# A nanobody against 6-carboxy-5,6,7,8-tetrahydropterin synthase

The target, 6-carboxy-5,6,7,8-tetrahydropterin synthase from Gemmatimonadota: MFLLNVKASYDSAHFLRNYKGKCENLHGHHYVVEAGLAFEDVGEGGMAFDFGDAKRHLRAIANELDHRNINDIPPFTELEPSAENQARWIFQQMQARLGAEGQNLVYVKVWETPNQWAQYSPKPTW

The starting nanobody: QVQLQESGGGLVQAGGSLRLSCAASGSNIRLSYVGWYRQAPGKLRELVAAITFDGYTNYADSVKGRFTISRDNAKNTVYLQMNSLKAEDTAVYYCNADIILGYELYDYWGQGTQVTVSS

A model of the two together, with the target as the first chain:
């Protein structure tokens, strides 16, 4: 069993609509996003999966959020763009773009700051 | 309240086709991520196909090339076109959806629709 992790980052603004406090005003974060893939065996060249493919897809997703107000990006036009909802959305995007290896995606973790993260998995890892 | 309704199941001969629909009803709601799952007797529920809000799709290997998931966001409806059906496709098919209401996300399951493929 092997676990592979890839990272990307994006700098984005957002606000929360149903929350009272600082987060209801437009504000920005430097986000770091991680995606984890699990494999039972290695394949061609002694690799379970090509990191380049996973990194490429994660970077593409991150680039869709980068330098933007996330509230302007569907589904966040209608859904709160919390770190939790971003992690779930990024997981779903990654899973679809990975094709066959989408079944190997285990988690997505979104760091809102260096000290705070939200993680999504369709099955609990805890 | 919000309801998620599957339709289109039934009995079909092997090699035949069915089209399942999953429609959400309720005031001021939006379907986001939607997955079709199936469960055969004595087996675990498995993901068959999924579609993102913006139309990216994913399929289980066992159905790739035979099944097509699609969506009509104006109607809050997702479809599963099932072609070249095989006996092993016999199962109860469930729609699972992320539904947006009041800027929040809620997880809903449909009641299931039976698909039976005869030889």
């Amino acid at each position: 069993m092997f676990l592979l992790n890839v990272k990307a980052s994006y700098d984005s603004a957002h606000f929360l609509r149903n929350y009272k406090g600082k987060c209801e005003n437009l504000h920005g974060h430097h986000y770091v996003v991680e995606a984890g893939l699990a494999f039972e065996d290695v394949g061609e060249g002694g690799m379970a999966f090509d990191f380049g493919d996973a990194k490429r897809h994660l970077r593409a997703i991150a680039n869709e959020l980068d330098h933007r107000n996330i509230n302007d990006i569907p589904p966040f036009t209608e859904l709160e763009p919390s770190a939790e909802n971003q992690a779930r959305w990024i997981f779903q995007q990654m899973q679809a773009r990975l094709g066959a290896e989408g079944q190997n995606l285990v988690y997505v973790k979104v760091w809102e700051t260096p000290n705070q993260w939200a993680q999504y998995s369709p099955k609990p890892t805890w | 309240q919000v309801q998620l309704q599957e339709s289109g199941g039934g009995l079909v001969q092997a090699g035949g086709s069915l089209r399942l629909s999953c429609a959400a009803s309720g005031s001021n709601i939006r379907l986001s991520y939607v997955g079709w799952y199936r469960q055969a007797p004595g087996k675990l529920r498995e993901l068959v196909a999924a579609i993102t809000f913006d139309g990216y799709t994913n399929y289980a290997d066992s159905v790739k090339g035979r099944f097509t998931i699609s969506r009509d966001n104006a109607k809050n409806t997702v479809y599963l076109q099932m072609n070249s059906l095989k006996a092993e496709d016999t199962a109860v098919y469930y729609c699972n959806a992320d539904i947006i209401l009041g800027y929040e996300l809620y997880d809903y399951w449909g009641q299931g629709t039976q698909v039976t493929v005869s030889s």

The site combines a polar helical face, including target R88, Q92, Q93 and Q95, with a patch running from P74 to E80 and a loop bearing R17 and N18. Numbering is sequential along each chain and follows no antibody scheme.

All structures and outcomes here come from computation, with nothing measured in the laboratory. Each round mutates the binder and compares it with the baseline, the leading design at that point.

## CDR2 and its neighbours

Q: Round 1 combines N58P in CDR2 with I100V in CDR3. What happens?

A: The variant is expected to be a much weaker binder. N58 only grazes the target, while I100 rests against target E78 and L79. Valine shortens that side chain and proline constrains the backbone, but the model cannot place the variant reliably, so the cause is uncertain.

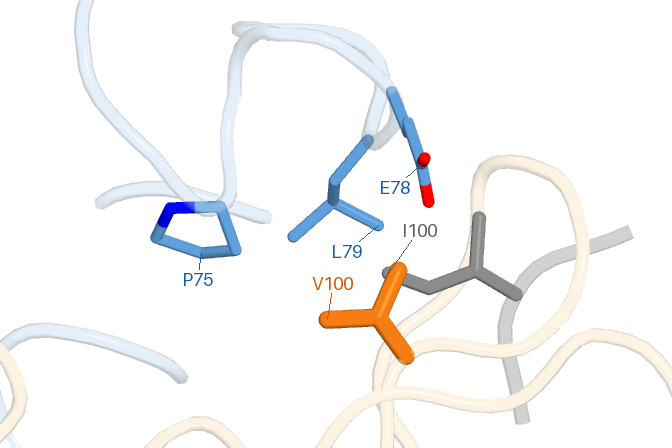
I100V near target P75, E78 and L79, with the old side chain gray, the new one orange and target residues blue. Each close-up shows one of several predicted models, with close polar atoms joined by dashes; the description keeps to bonds found in a majority of the models.

Q: How do F53D and Y56H, both in CDR2, fare in round 2?

A: Expected binding is about the same, and the baseline stays. F53 lies against target P74 and P75; D53 keeps P75 and adds a hydrogen bond to target W89. H56 only brushes target R97, which Y56 leans on. The new bond may offset the lost packing.

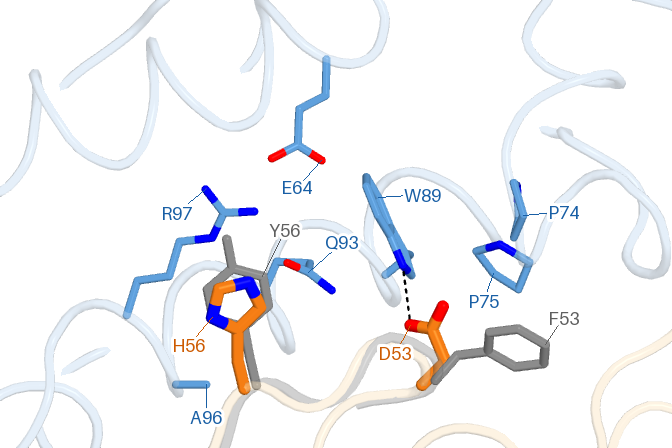
F53D and Y56H with target P74, P75, W89 and R97.

Q: What follows from D54T and T57A in CDR2 in round 3?

A: A weaker binder is expected. T54 gives up the hydrogen bond from D54 to target Q93, while position 57 skims target A96 either way. That bond may be worth more than relief from the repulsion between D54 and target E64.

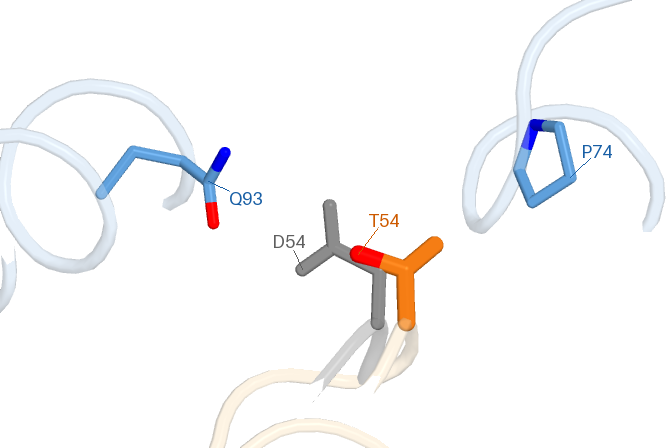
D54T beside target P74 and Q93.

## The loops around target E78

Q: Round 4 pairs R30P in CDR1 with Y103T in CDR3. What is the result?

A: This design is expected to bind far more weakly and has no dependable placement. In the baseline, R30 forms a salt bridge with target E78. Y103 lies against target R17, E78 and E80, and its backbone hydrogen-bonds to that of E80. Losing both the charge and the ring may undermine the grip on this patch.

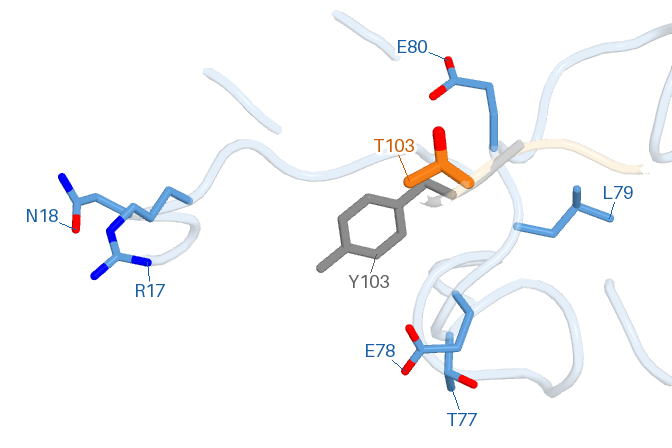
Y103T among target R17, E78 and E80.

Q: What do D98L and Y103P in CDR3 do in round 5?

A: Again the expectation is a much weaker binder, with its position unresolved. Leucine cannot reproduce D98's salt bridge to target R88 or its hydrogen bond to target Q92. Proline has no backbone NH, which could disrupt the pairing with target E80. Either might be enough.

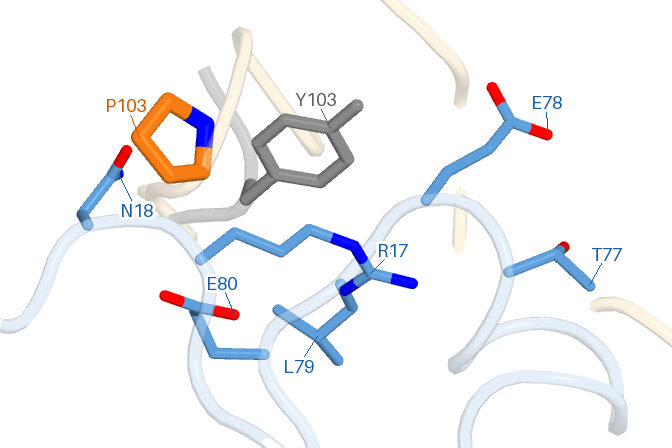
Y103P, laid onto the earlier design's pose, near target R17, E78 and E80.

Q: Round 6 changes all three CDRs with R30S, F53D and Y103R. How does it compare?

A: Far weaker binding is predicted, and no trustworthy complex emerges. Serine cannot form a salt bridge with target E78, and R103 would bring positive charge near target R17, though also near the glutamates. F53D is tolerated in round 2, which casts more suspicion on the other two mutations.

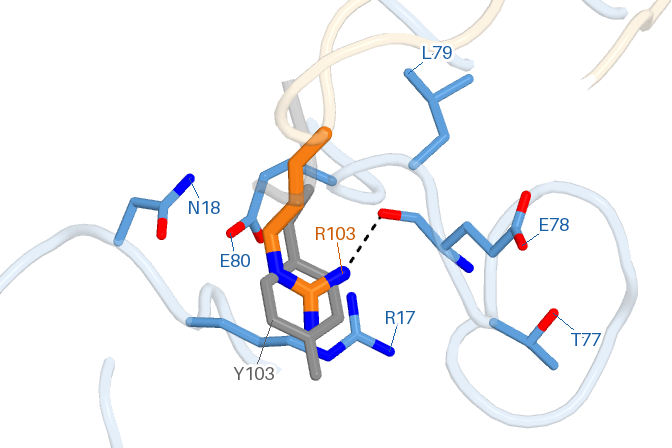
Y103R with target R17, E78 and E80.

Q: In round 7, CDR2 takes T52R and Y56L, and CDR3 takes I100L. What is the effect?

A: The result is expected to be a weaker binder, of uncertain orientation. T52 sits lightly by target Q92, Q93 and A96, where arginine may not fit. L56 removes the ring beside target R97, and L100 changes the branching against target E78 and L79. Their effects cannot be separated.

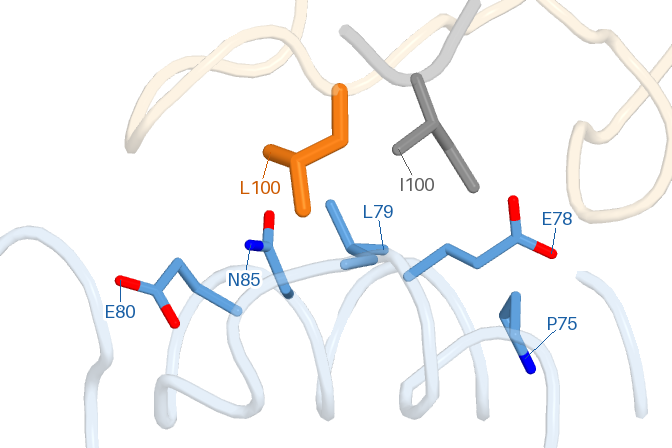
I100L, laid onto the earlier design's pose, near target E78 and L79.

Q: What comes of Y33T in CDR1, F53D in CDR2 and I100R in CDR3 in round 8?

A: Expected binding falls sharply, and the model settles on no clear arrangement. Y33 rests on target Q92 and hydrogen-bonds to Q95, a reach threonine probably lacks. R100 puts a charge where isoleucine meets the hydrophobic target L79. The baseline is still the starting design.

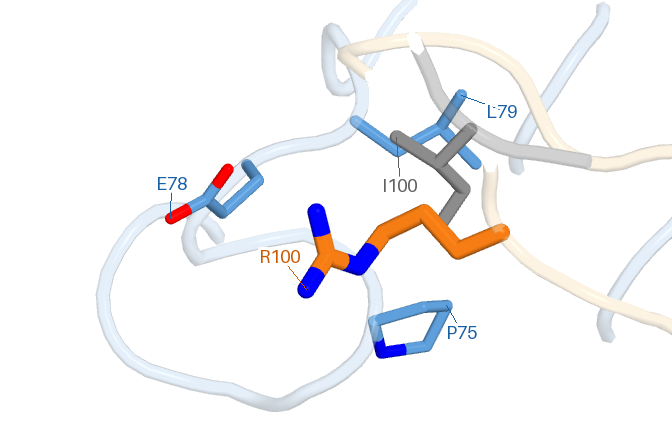
I100R beside target P75, E78 and L79.

## CDR2 and the helical face

Q: Round 9 puts F53Y, T57A and N58Y into CDR2. How does it fare?

A: It is expected to be a stronger binder, and all three mutations enter the baseline. Y53 keeps the ring against target P74 and P75, and A57 stays peripheral. Where N58 makes only glancing contact, Y58 settles against target Q95, A96 and G102, while binder T52 closes on target Q93. The broad ring at 58 plausibly covers more surface, though no variant tests it alone.

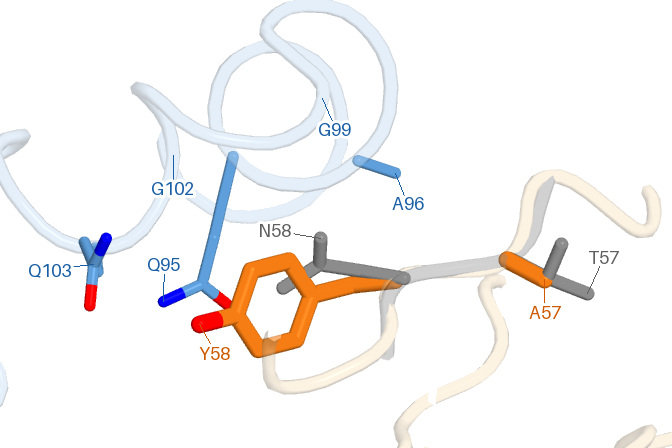
N58Y and T57A near target Q95, A96 and G102.

Q: What about Y56L and Y58F in CDR2, with Y103N in CDR3, in round 10?

A: The design is expected to bind about as well, so the baseline holds. L56 meets target A96 and R97, and F58 covers target Q95, G102 and Q103, suggesting that its ring matters more than a hydroxyl. N103 loses target R17 but keeps the backbone pairing with E80 and hydrogen-bonds to the backbone of E78. A ring at 103 is apparently not essential.

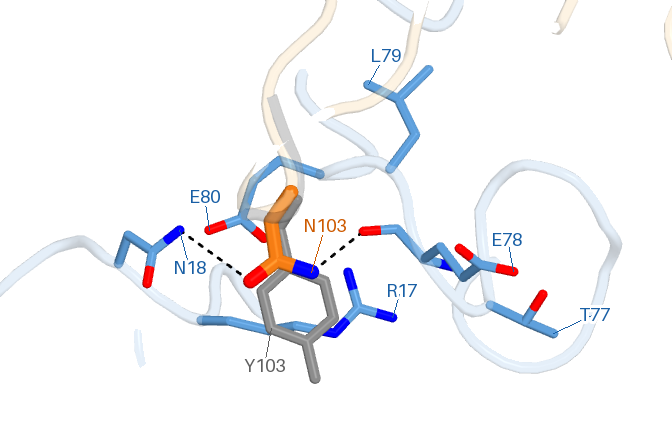
Y103N with target R17, E78 and E80.

Q: Round 11 introduces Y33M in CDR1 and D54S in CDR2. What is the outcome?

A: A far weaker binder is expected, with no convincing fit to the target. Methionine lacks the hydroxyl that Y33 can offer target Q95, and serine may be too short to reach target Q93 as D54 does. Bonds to these glutamines appear valuable.

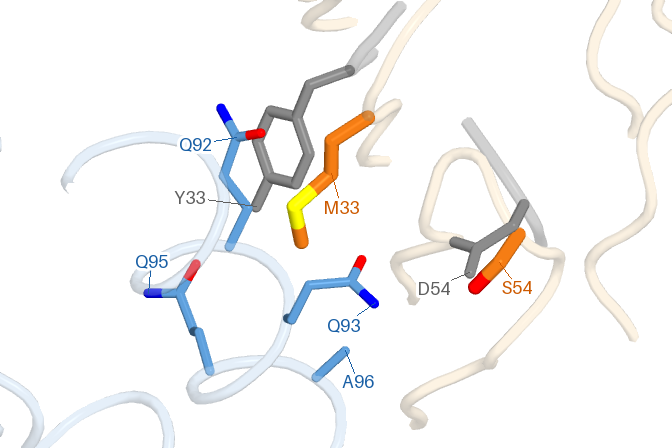
Y33M and D54S near target Q92, Q93 and Q95.

## CDR3 and target R88

Q: What happens with Y58R in CDR2 and Y103F and L105G in CDR3 in round 12?

A: Binding is expected to be much weaker. R58 keeps target Q95 and A96 but loses target G102, while F103 preserves the tyrosine's contacts. L105 lies against target L79 and R88, which glycine hardly reaches, so the resulting gap is a plausible cause. Binder E104 also switches its hydrogen bond from target N18 to N85.

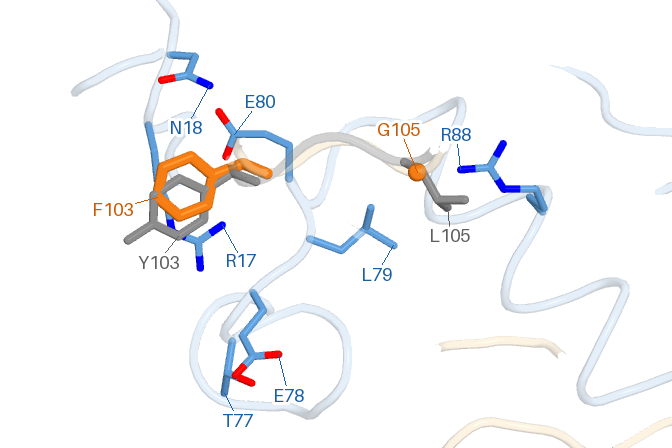
Y103F and L105G with target R17, L79, E80 and R88.

Q: Round 13 alters CDR3 with D98Q, G102T and D107E. How does it do?

A: This one is expected to be a weaker binder. Neutral Q98 retains the hydrogen bond to target Q92 but loses the salt bridge to R88. T102 loses the backbone bond that binder G102 makes to target N18, perhaps because glycine allows a shape threonine resists. E107 gives up a faint touch on target R88.

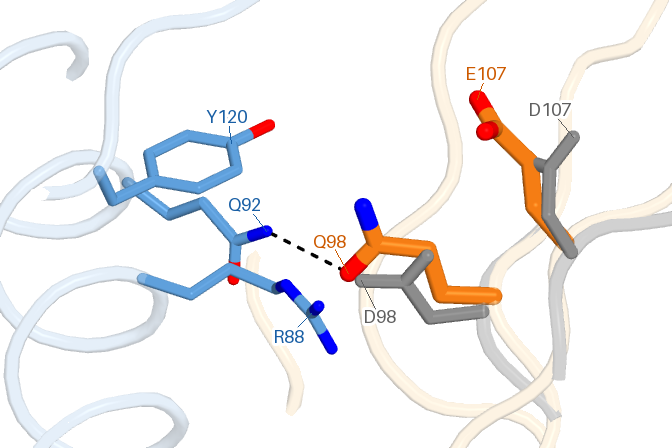
D98Q and D107E near target R88, Q92 and Y120.

## The rim of the interface

Q: What do I29V in CDR1 and Y56G in CDR2 bring in round 14?

A: A stronger binder is expected, and both mutations join the baseline. Position 29 has no lasting target contact either way, and G56 gives up target R97. Binder Y58 gains target Q103 and D54 escapes the repulsion from target E64, although R30 and T52 lose some packing. CDR2 may settle differently, but the contacts do not clearly explain the gain.

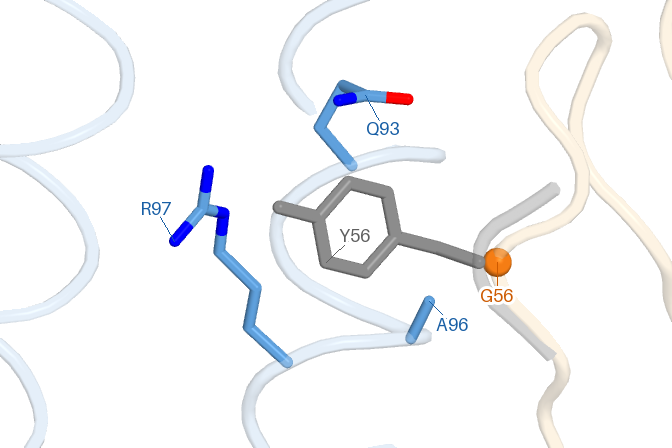
Y56G beside target Q93, A96 and R97.

Q: Round 15 tries G56W and Y58K in CDR2 with E104Y in CDR3. What results?

A: The variant is expected to be far weaker as a binder, and its placement is unreliable. Lysine replaces the ring against target Q95, G102 and Q103, tryptophan adds bulk near target A96, and Y104 removes the carboxylate bonded to target N18. Any of these could contribute.

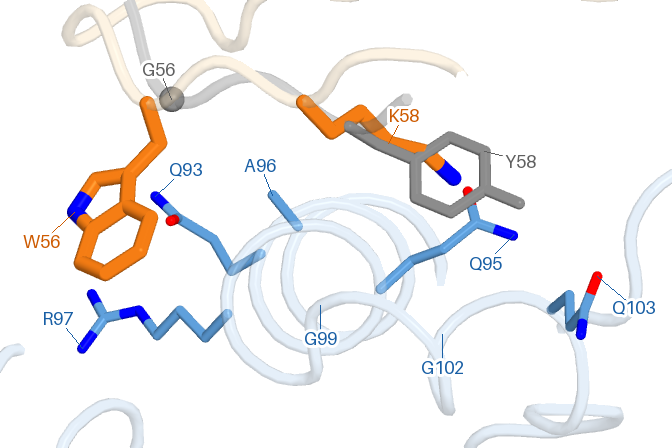
Y58K and G56W near target Q95, A96, G102 and Q103.

Q: How do A57V in CDR2 and Y103W and D107T in CDR3 fare in round 16?

A: The design is expected to be a stronger binder and becomes the baseline. V57 still only skims target A96. W103 keeps target R17, E78 and E80, including the backbone pairing, with a larger ring. T107 hydrogen-bonds to target R88, which D107 merely grazes, while binder E104 loses its bond to target N18. The ring and the new bond may both help.

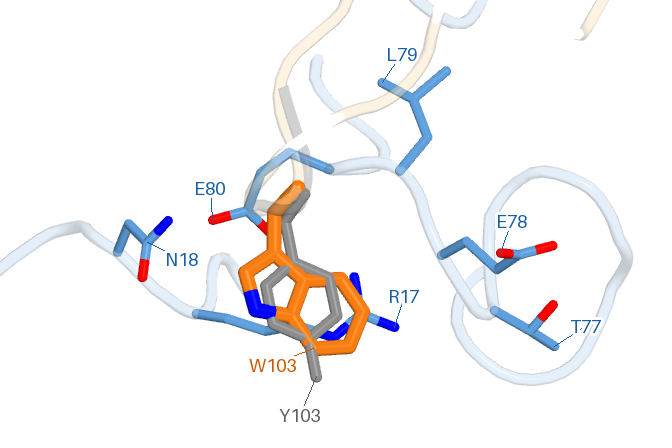
Y103W among target R17, E78 and E80.

## What the target wants

The round 16 design is the best overall, carrying I29V, F53Y, Y56G, T57V, N58Y, Y103W and D107T. It is expected to be a much stronger binder than the start, with moderate confidence in the modelled interface.

Its sequence: QVQLQESGGGLVQAGGSLRLSCAASGSNVRLSYVGWYRQAPGKLRELVAAITYDGGVYYADSVKGRFTISRDNAKNTVYLQMNSLKAEDTAVYYCNADIILGWELYTYWGQGTQVTVSS

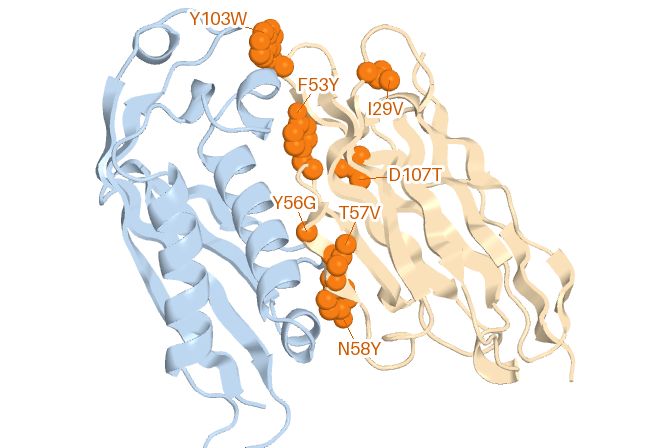
The final complex, with the target pale blue, the binder pale orange and side chains that differ from the start as orange spheres.

The predictions favor complementary charges, with binder R30 opposite target E78 and binder D98 opposite target R88. They also favor hydrogen bonds from binder Y33, D54, D98 and T107 to target Q95, Q93, Q92 and R88, respectively.

Hydrophobic I100 and L105 suit target L79. Aromatic rings suit binder position 53 over the target prolines, 58 against target Q95, G102 and Q103, and 103 beside target R17 and E80, though polar residues that make their own hydrogen bonds can serve at 53 and 103. Position 56 needs no side chain, and binder G102 keeps a backbone bond to target N18.

Because the mutations come in groups, the cautions are inferences: avoid proline at 58 or 103, positive charge at 58, stripping the side chain from 105, replacing I100, and giving up the salt bridges or the bonds to the target's glutamines.